# Designing an antibody Fv against a DUF2283 domain-containing protein

Target, a DUF2283 domain-containing protein: MKFEYDKTVDAGYIYVADDIAEGEAVKTIQLNDNIILDFDKNGKLLGIEILDASKVLNKNVLLQSE

Starting Fv, numbered sequentially along each chain: VH: QVQLVQSGAEVKKPGSSVKVSCKASGGNFSLLIISWVRQAPGQGLEWMGWILPISGRTNYAQKFQGRVIITADESSNTAYMELNSLKSEDTAVYYCAKPANFNGFNILRILRAPFDIWGQGTMVTVSS VL: DIVLTQTPLSLPVSLGDQASISCRSSQSLLDSDGNNLLHWYLQKPGQSPKLLIYKASKRASGVPDRFSGSGSGTDFTLKISRVEAEDLGVYFCSQTYNYTSITFGAGTKLELK

Folding the sequences together gives this model.
Amino acid sequence: MKFEYDKTVDAGYIYVADDIAEGEAVKTIQLNDNIILDFDKNGKLLGIEILDASKVLNKNVLLQSE
Amino acid sequence: QVQLVQSGAEVKKPGSSVKVSCKASGGNFSLLIISWVRQAPGQGLEWMGWILPISGRTNYAQKFQGRVIITADESSNTAYMELNSLKSEDTAVYYCAKPANFNGFNILRILRAPFDIWGQGTMVTVSS
Amino acid sequence: DIVLTQTPLSLPVSLGDQASISCRSSQSLLDSDGNNLLHWYLQKPGQSPKLLIYKASKRASGVPDRFSGSGSGTDFTLKISRVEAEDLGVYFCSQTYNYTSITFGAGTKLELK
Repeated sequence: MKFEYDKTVDAGYIYVADDIAEGEAVKTIQLNDNIILDFDKNGKLLGIEILDASKVLNKNVLLQSE
Repeated sequence: QVQLVQSGAEVKKPGSSVKVSCKASGGNFSLLIISWVRQAPGQGLEWMGWILPISGRTNYAQKFQGRVIITADESSNTAYMELNSLKSEDTAVYYCAKPANFNGFNILRILRAPFDIWGQGTMVTVSS
Repeated sequence: DIVLTQTPLSLPVSLGDQASISCRSSQSLLDSDGNNLLHWYLQKPGQSPKLLIYKASKRASGVPDRFSGSGSGTDFTLKISRVEAEDLGVYFCSQTYNYTSITFGAGTKLELK
């Protein structure tokens, strides 16, 4: 799994697979205020967006991705 | 498909403020990023800033820092751009636009995407 | 800020001509994934801009194949193989490499001779 963090918006993205092709994510579900999920056409989880990432993830995780 | 519909034309005096609305339909507004871009008559395009409605985070172009306020109201699916201390040079068509979503909801990737949907534009005329 | 310089600013053509528009960036627009974050828009008279080409060379949905984009790094080109009347208007390049300071070229007006 790969993790990317953007300090400008304090958001992280966890890739469940190594990459997501254009058009591969066909369904996006907001689980709660901090967690958004992307799925492919077969219902498989592609990735996870984490909002307010500095408040919900360990600081060591955020620093390693910078 | 997402559609962006803006408020109507406005005529303002120098020194006043204008607030332009941009209502989104056909998608999940909270998961959009909304940018504002203006175009003075006969001139090119000038990016003003963006908002991420779900968090309320904004980023403003340096030229407009201190004069522009971009907000979003999730309950009405509407973004707003307010420009203060208006001058005649602020006479322009103001557009809202959204970046394309190619790779799911990934904010970094969306912020670097092109604008694929634009509002119809709002003419703001500043004259004494 | 990343400066985009378009040439020419005015391009008079006859219908059926090939047209070529250049956009040069003050710094490289190639990101770490190998994408050139340079995009092209067409603004027809009285209309909002519309996306034509993204990431230097990819056509947006519904854009005819007579439009093609090329280039990498700092030098980019938009070509129209056979200009039609519906292609007239102003073409803008734009960069999103610096998403905190998105910029546009000054525009190229494609107009009939």

All structures and binding outcomes here are computed predictions, not measurements.

## Round 1

Q: Relative to the starting design, would heavy-chain I107P be expected to raise or lower binding?

A: Lower it sharply, most likely. In CDR-H3, I107 rests against target V9 and E49, while proline reaches only E49. Its ring probably covers less surface and restricts the loop's backbone. The starting design stays.

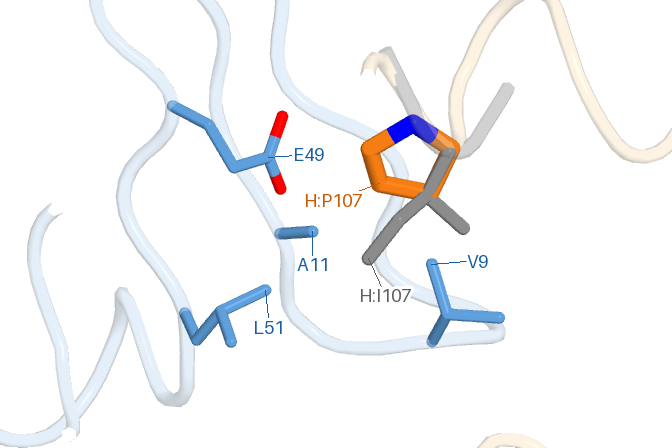
Heavy-chain I107P near target V9, A11, E49 and L51, with the old side chain gray, the new one orange and target residues blue. Each close-up shows one of several predicted models, with close polar atoms joined by dashes; some don't hold up in repeat predictions, and the text doesn't count them.

## Round 2

Q: Does heavy-chain L31N + heavy-chain R109W + light-chain Y54L give the target a stronger partner?

A: No, a much weaker one is predicted. R109 forms a salt bridge with target E4 and a hydrogen bond with Y15, whereas tryptophan only grazes Y15. Leucine loses Y54's hydrogen bond and packing with target E22, and N31 in CDR-H1 merely brushes target T28. The lost polar bonds may explain the drop, though no substitution is isolated.

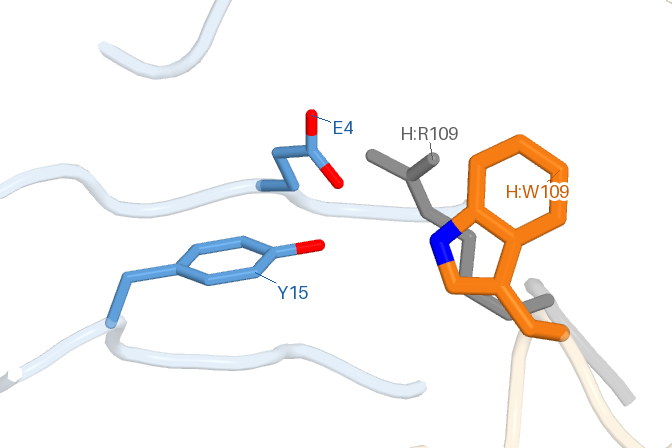
Heavy-chain R109W beside target E4 and Y15.

## Round 3

Q: Verdict on light-chain K55H?

A: Neutral, by prediction. Histidine gives up this CDR-L2 lysine's salt bridge to target E22. Light-chain Y54 and K58 still hold that glutamate, which may make the bridge dispensable. The substitution is not kept.

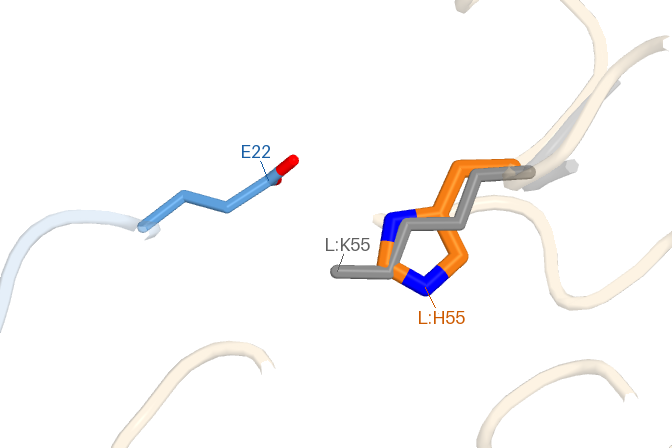
Light-chain K55H beside target E22.

## Round 4

Q: Would heavy-chain N28D + heavy-chain L31D + light-chain Y99M be expected to raise or lower binding?

A: Lower it greatly, most likely. Y99 in CDR-L3 hydrogen-bonds to target D6 and T8. Methionine lies against target D6 and V9 but has no hydroxyl to replace those bonds. D31 gains a hydrogen bond to target T28, D28 makes no lasting contact, and the binder shifts position. The causes cannot be separated.

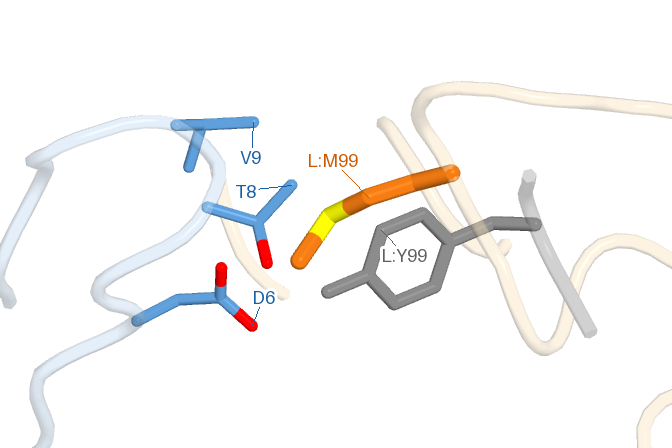
Light-chain Y99M with target D6, T8 and V9.

## Round 5

Q: Does the target gain a stronger partner from heavy-chain N106T + light-chain K55L + light-chain K58S?

A: No, the modelled partner is far weaker. T106 in CDR-H3 stays against target Y13 but lacks asparagine's hydrogen bond to Y15. Both CDR-L2 salt bridges to target E22 disappear, and the pose moves. Either loss could contribute.

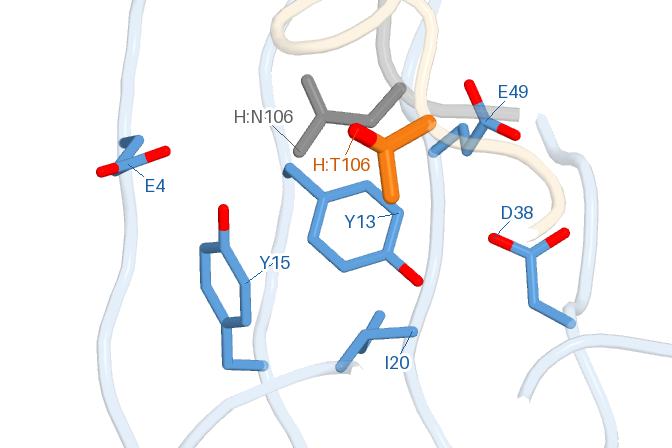
Heavy-chain N106T among target E4, Y13, Y15, I20, D38 and E49.

## Round 6

Q: Verdict on heavy-chain L31F?

A: Beneficial, as computed. Leucine only skims target T28 and I36, while phenylalanine settles against T28, Q30 and I36. The larger ring seems to cover this strand surface better. Heavy-chain I54 also reaches target I36, although heavy-chain R57 loses its salt bridge to target D10. This becomes the best design so far.

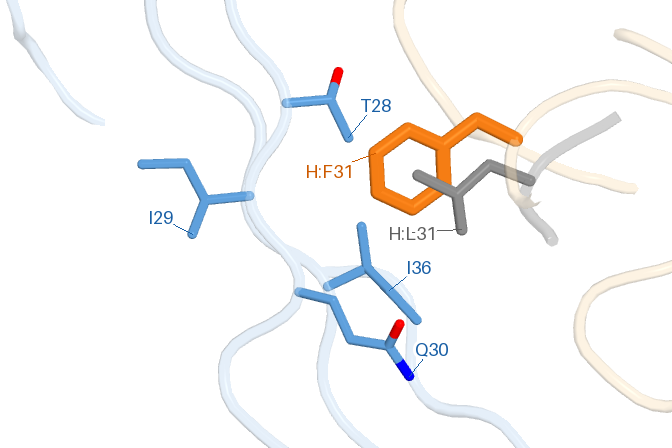
Heavy-chain L31F against target T28, I29, Q30 and I36.

## Round 7

Q: Relative to the best design so far, should heavy-chain N106F raise or lower predicted binding?

A: Lower it, by a wide margin. Phenylalanine touches target Y13 and Y15 but cannot hydrogen-bond to Y15. Heavy-chain F105 also loses its backbone hydrogen bond to target D38. Aromatic contact seems a poor replacement for the small amide, and N106 stays.

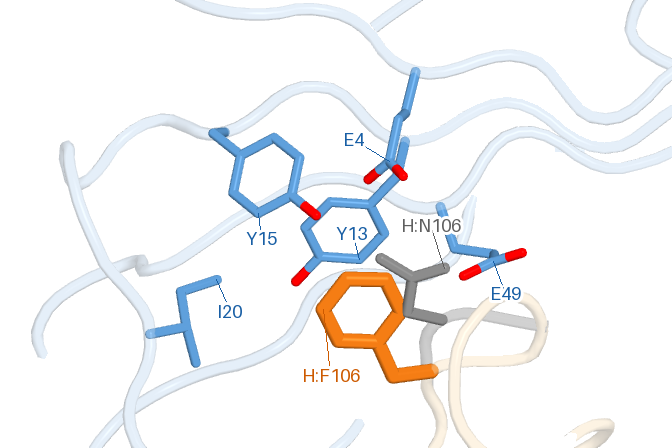
Heavy-chain N106F among target E4, Y13, Y15, I20 and E49.

## Round 8

Q: Does heavy-chain G104D make a stronger partner for the target?

A: No, a far weaker one is predicted. This CDR-H3 glycine lies lightly against target A25 and D38. The variant cannot be placed reliably, so its contacts are unknown. Crowding, repulsion from target D38 and lost backbone freedom are all plausible causes.

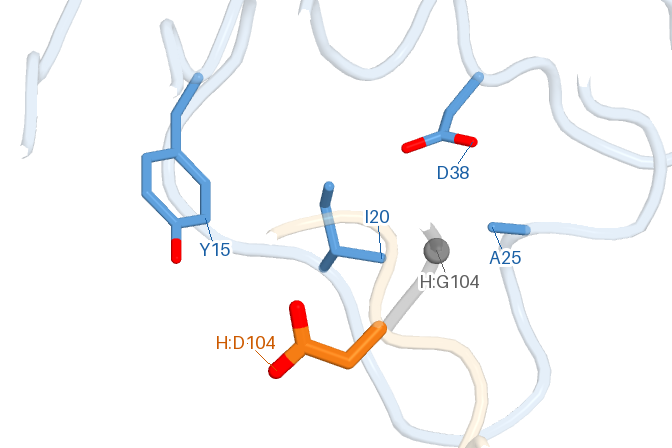
Heavy-chain G104D laid onto the earlier design's pose, near target Y15, I20, A25 and D38.

## Round 9

Q: Verdict on heavy-chain F31W + heavy-chain R109D + light-chain Y99L?

A: Strongly detrimental, by prediction. D109 turns a salt bridge with target E4 into a meeting of like charges. L99 trades hydrogen bonds with target D6 and T8 for contact with V9. W31 leaves target T28 and Q30, touching I36 and E49 as the binder shifts. The charge reversal is a likely contributor but is not tested alone.

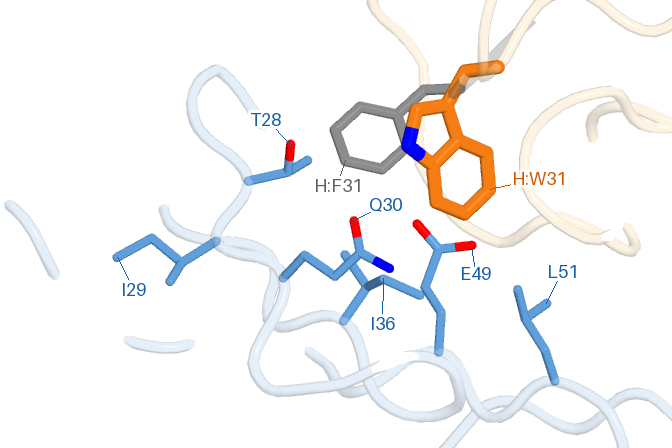
Heavy-chain F31W with target T28, I29, Q30, I36, E49 and L51.

## Round 10

Q: Would heavy-chain G104S + N106V + I107L be expected to raise or lower binding?

A: Lower it steeply, most likely. V106 keeps contact with target Y13 but loses the hydrogen bond to Y15. S104 meets target I20, and heavy-chain N103 loses its bond to that residue's backbone. L107 still covers target V9 and gains a backbone hydrogen bond to E49, so leucine itself may not be the problem.

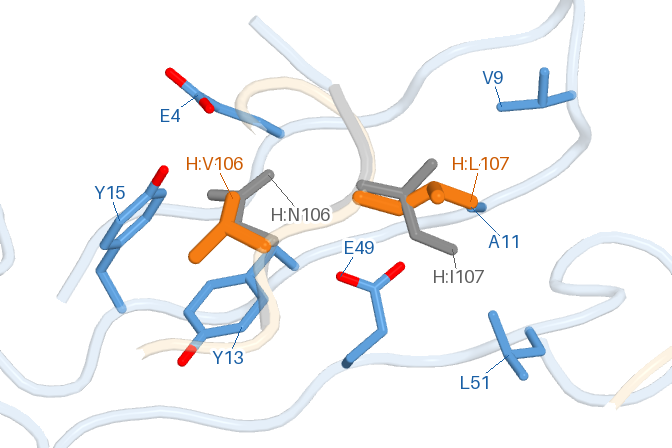
Heavy-chain I107L + N106V among target E4, V9, A11, Y13, Y15, E49 and L51.

## Round 11

Q: Does heavy-chain N106A offer the target a stronger partner than the best design so far?

A: No, the computed partner is much weaker. Alanine loses both target Y13 and Y15 and only brushes E49. The backbone bond from heavy-chain F105 to target D38 goes again. Smaller and larger replacements alike lack the bond to Y15, suggesting that asparagine's amide helps seat the loop.

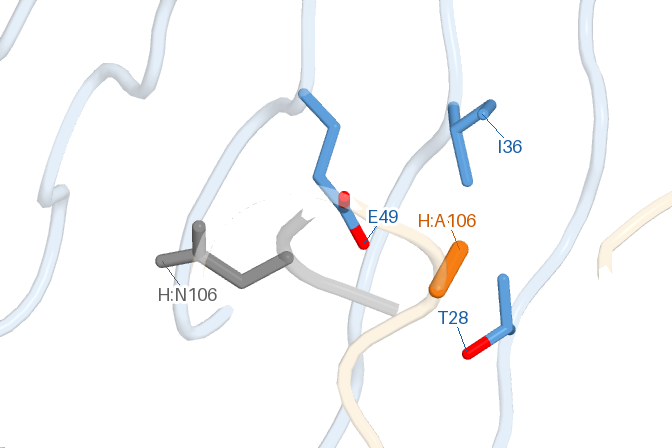
Heavy-chain N106A, with the old binder laid onto the new pose, near target T28, I36 and E49.

## Round 12

Q: Verdict on heavy-chain G104S alone?

A: Severely detrimental, as modelled. Serine just grazes target A25 and loses glycine's light contact with D38, while heavy-chain N103 lets go of the target I20 backbone. Even a small, neutral side chain is costly, so the loop probably needs glycine's compactness or its unusual backbone angles.

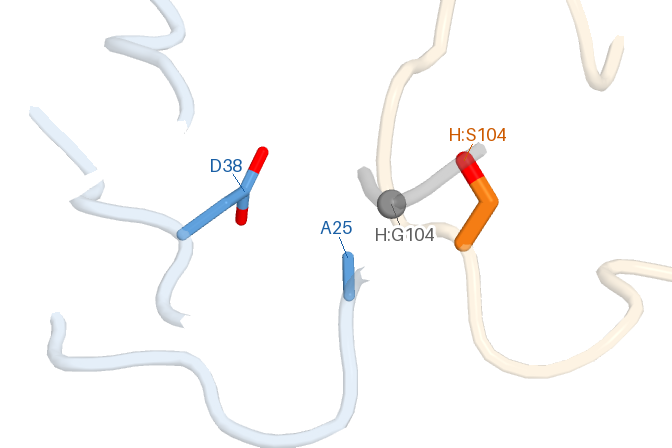
Heavy-chain G104S beside target A25 and D38.

## Round 13

Q: Relative to the best design so far, would heavy-chain N103Y be expected to raise or lower binding?

A: Raise it, most likely. In CDR-H3, asparagine hydrogen-bonds to the backbone of target I20. Tyrosine instead lies along target I20, A21 and E22, and this broad cover of the loop apparently outweighs the lost bond. The substitution is carried forward alongside heavy-chain F31.

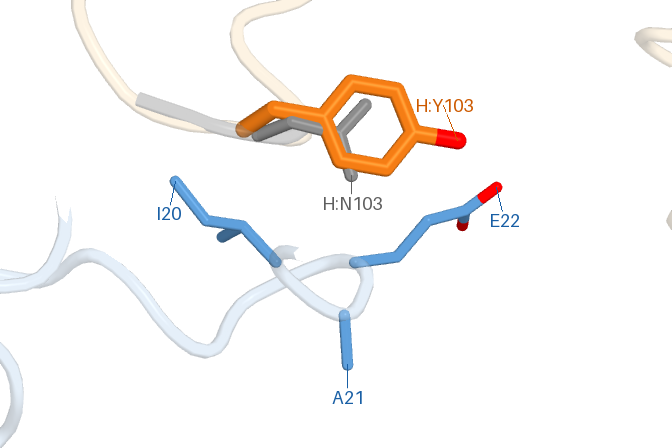
Heavy-chain N103Y along target I20, A21 and E22.

## Round 14

Q: Does heavy-chain N28D + S30K + L52I give the target a stronger partner?

A: Yes, a stronger one is predicted. None of the old residues makes steady contact. Now the long K30 in CDR-H1 hydrogen-bonds to target Q30, and I52 in CDR-H2 meets target V9, while D28 stays clear. Heavy-chain F31 and I107 also gain target I29 and A11, respectively. The substitutions are kept together, and none can be credited alone.

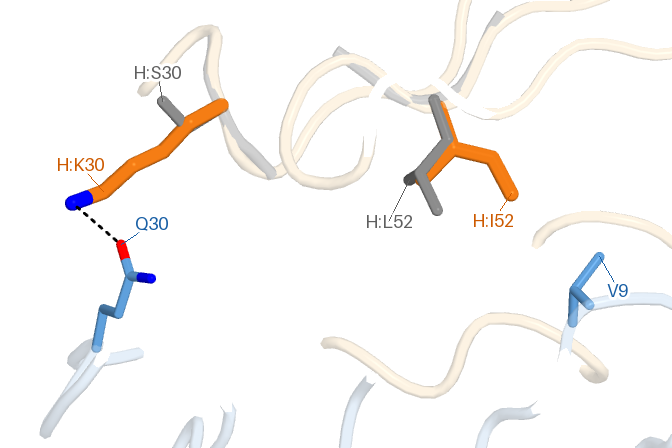
Heavy-chain S30K + L52I with target V9 and Q30.

## Round 15

Q: Verdict on heavy-chain F31R + heavy-chain G104L + light-chain Y99I?

A: Highly detrimental, by prediction. R31 abandons the ring's broad contact with target T28, I29, Q30 and I36, only skimming T28. L104 presses against target I20, which heavy-chain Y103 no longer touches. I99 loses the hydrogen bond to target D6. Any of these could contribute, and the set is dropped.

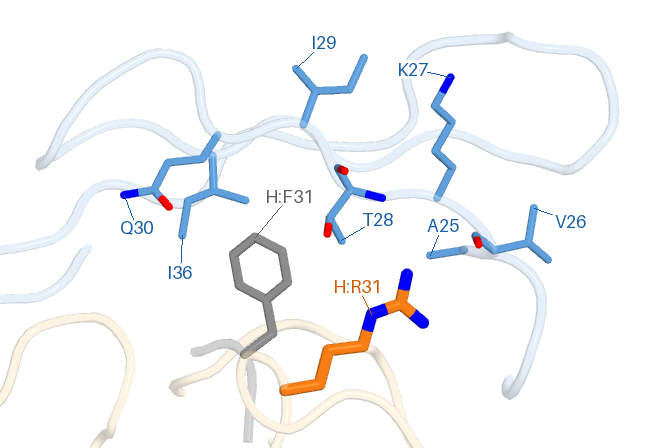
Heavy-chain F31R near target A25, V26, K27, T28, I29, Q30 and I36.

## Round 16

Q: Would heavy-chain K30N + F102K + I107R be expected to raise or lower binding?

A: Lower it substantially, most likely. R107 forms salt bridges with target D38 and E49 but leaves V9 and A11. In CDR-H3, K102 loses phenylalanine's contact with target E22 and its backbone bond to G23. N30 loses the bond to target Q30, and the binder shifts. The new charge pairs apparently cannot offset these combined losses.

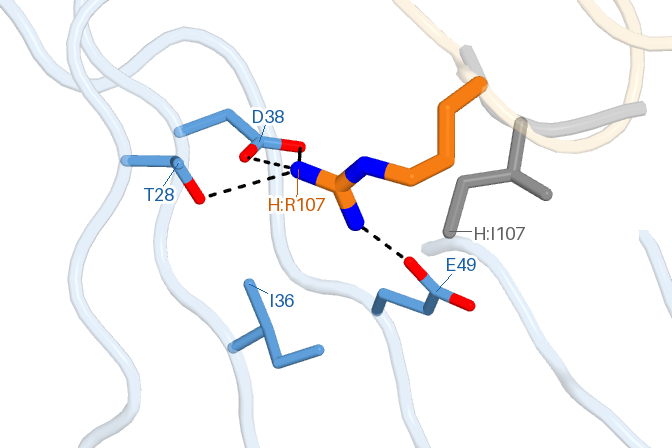
Heavy-chain I107R, with the old binder laid onto the new pose, near target T28, I36, D38 and E49.

## The final design

The best design overall comes from round 14 and carries heavy-chain N28D + S30K + L31F + L52I + N103Y. Its interface is modelled with confidence, and it is predicted to bind far better than the start.

Final sequence: VH: QVQLVQSGAEVKKPGSSVKVSCKASGGDFKFLIISWVRQAPGQGLEWMGWIIPISGRTNYAQKFQGRVIITADESSNTAYMELNSLKSEDTAVYYCAKPANFYGFNILRILRAPFDIWGQGTMVTVSS VL: DIVLTQTPLSLPVSLGDQASISCRSSQSLLDSDGNNLLHWYLQKPGQSPKLLIYKASKRASGVPDRFSGSGSGTDFTLKISRVEAEDLGVYFCSQTYNYTSITFGAGTKLELK

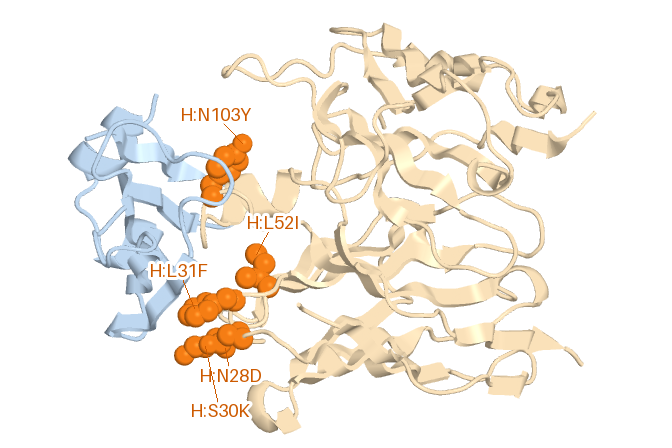
The whole final complex, with the target pale blue, the binder pale orange and side chains that differ from the start as orange spheres.

## What this target wants

The predictions favor an interface centered on heavy-chain CDR-H3. It calls for glycine at 104, asparagine at 106 to meet target Y13 and Y15, and a nonpolar side chain like isoleucine at 107 against target V9 and A11. Heavy-chain F102 and F105 add packing and backbone bonds throughout the better designs.

The clearest predicted gains come from aromatic rings: heavy-chain F31 on target T28, Q30 and I36, and heavy-chain Y103 along target I20 to E22. Heavy-chain K30 and I52 are favored as part of a set.

On less direct evidence, the target's acidic residues favor hydrogen-bond donors and positive charge: heavy-chain R109 for E4, light-chain Y99 for D6, and light-chain Y54 and K58 for E22. Light-chain K55 can give way to histidine.

The predictions argue against replacing heavy-chain G104 or N106 and against proline at heavy-chain 107. More tentatively, they disfavor an acid facing target E4 and trading nonpolar contact for new salt bridges.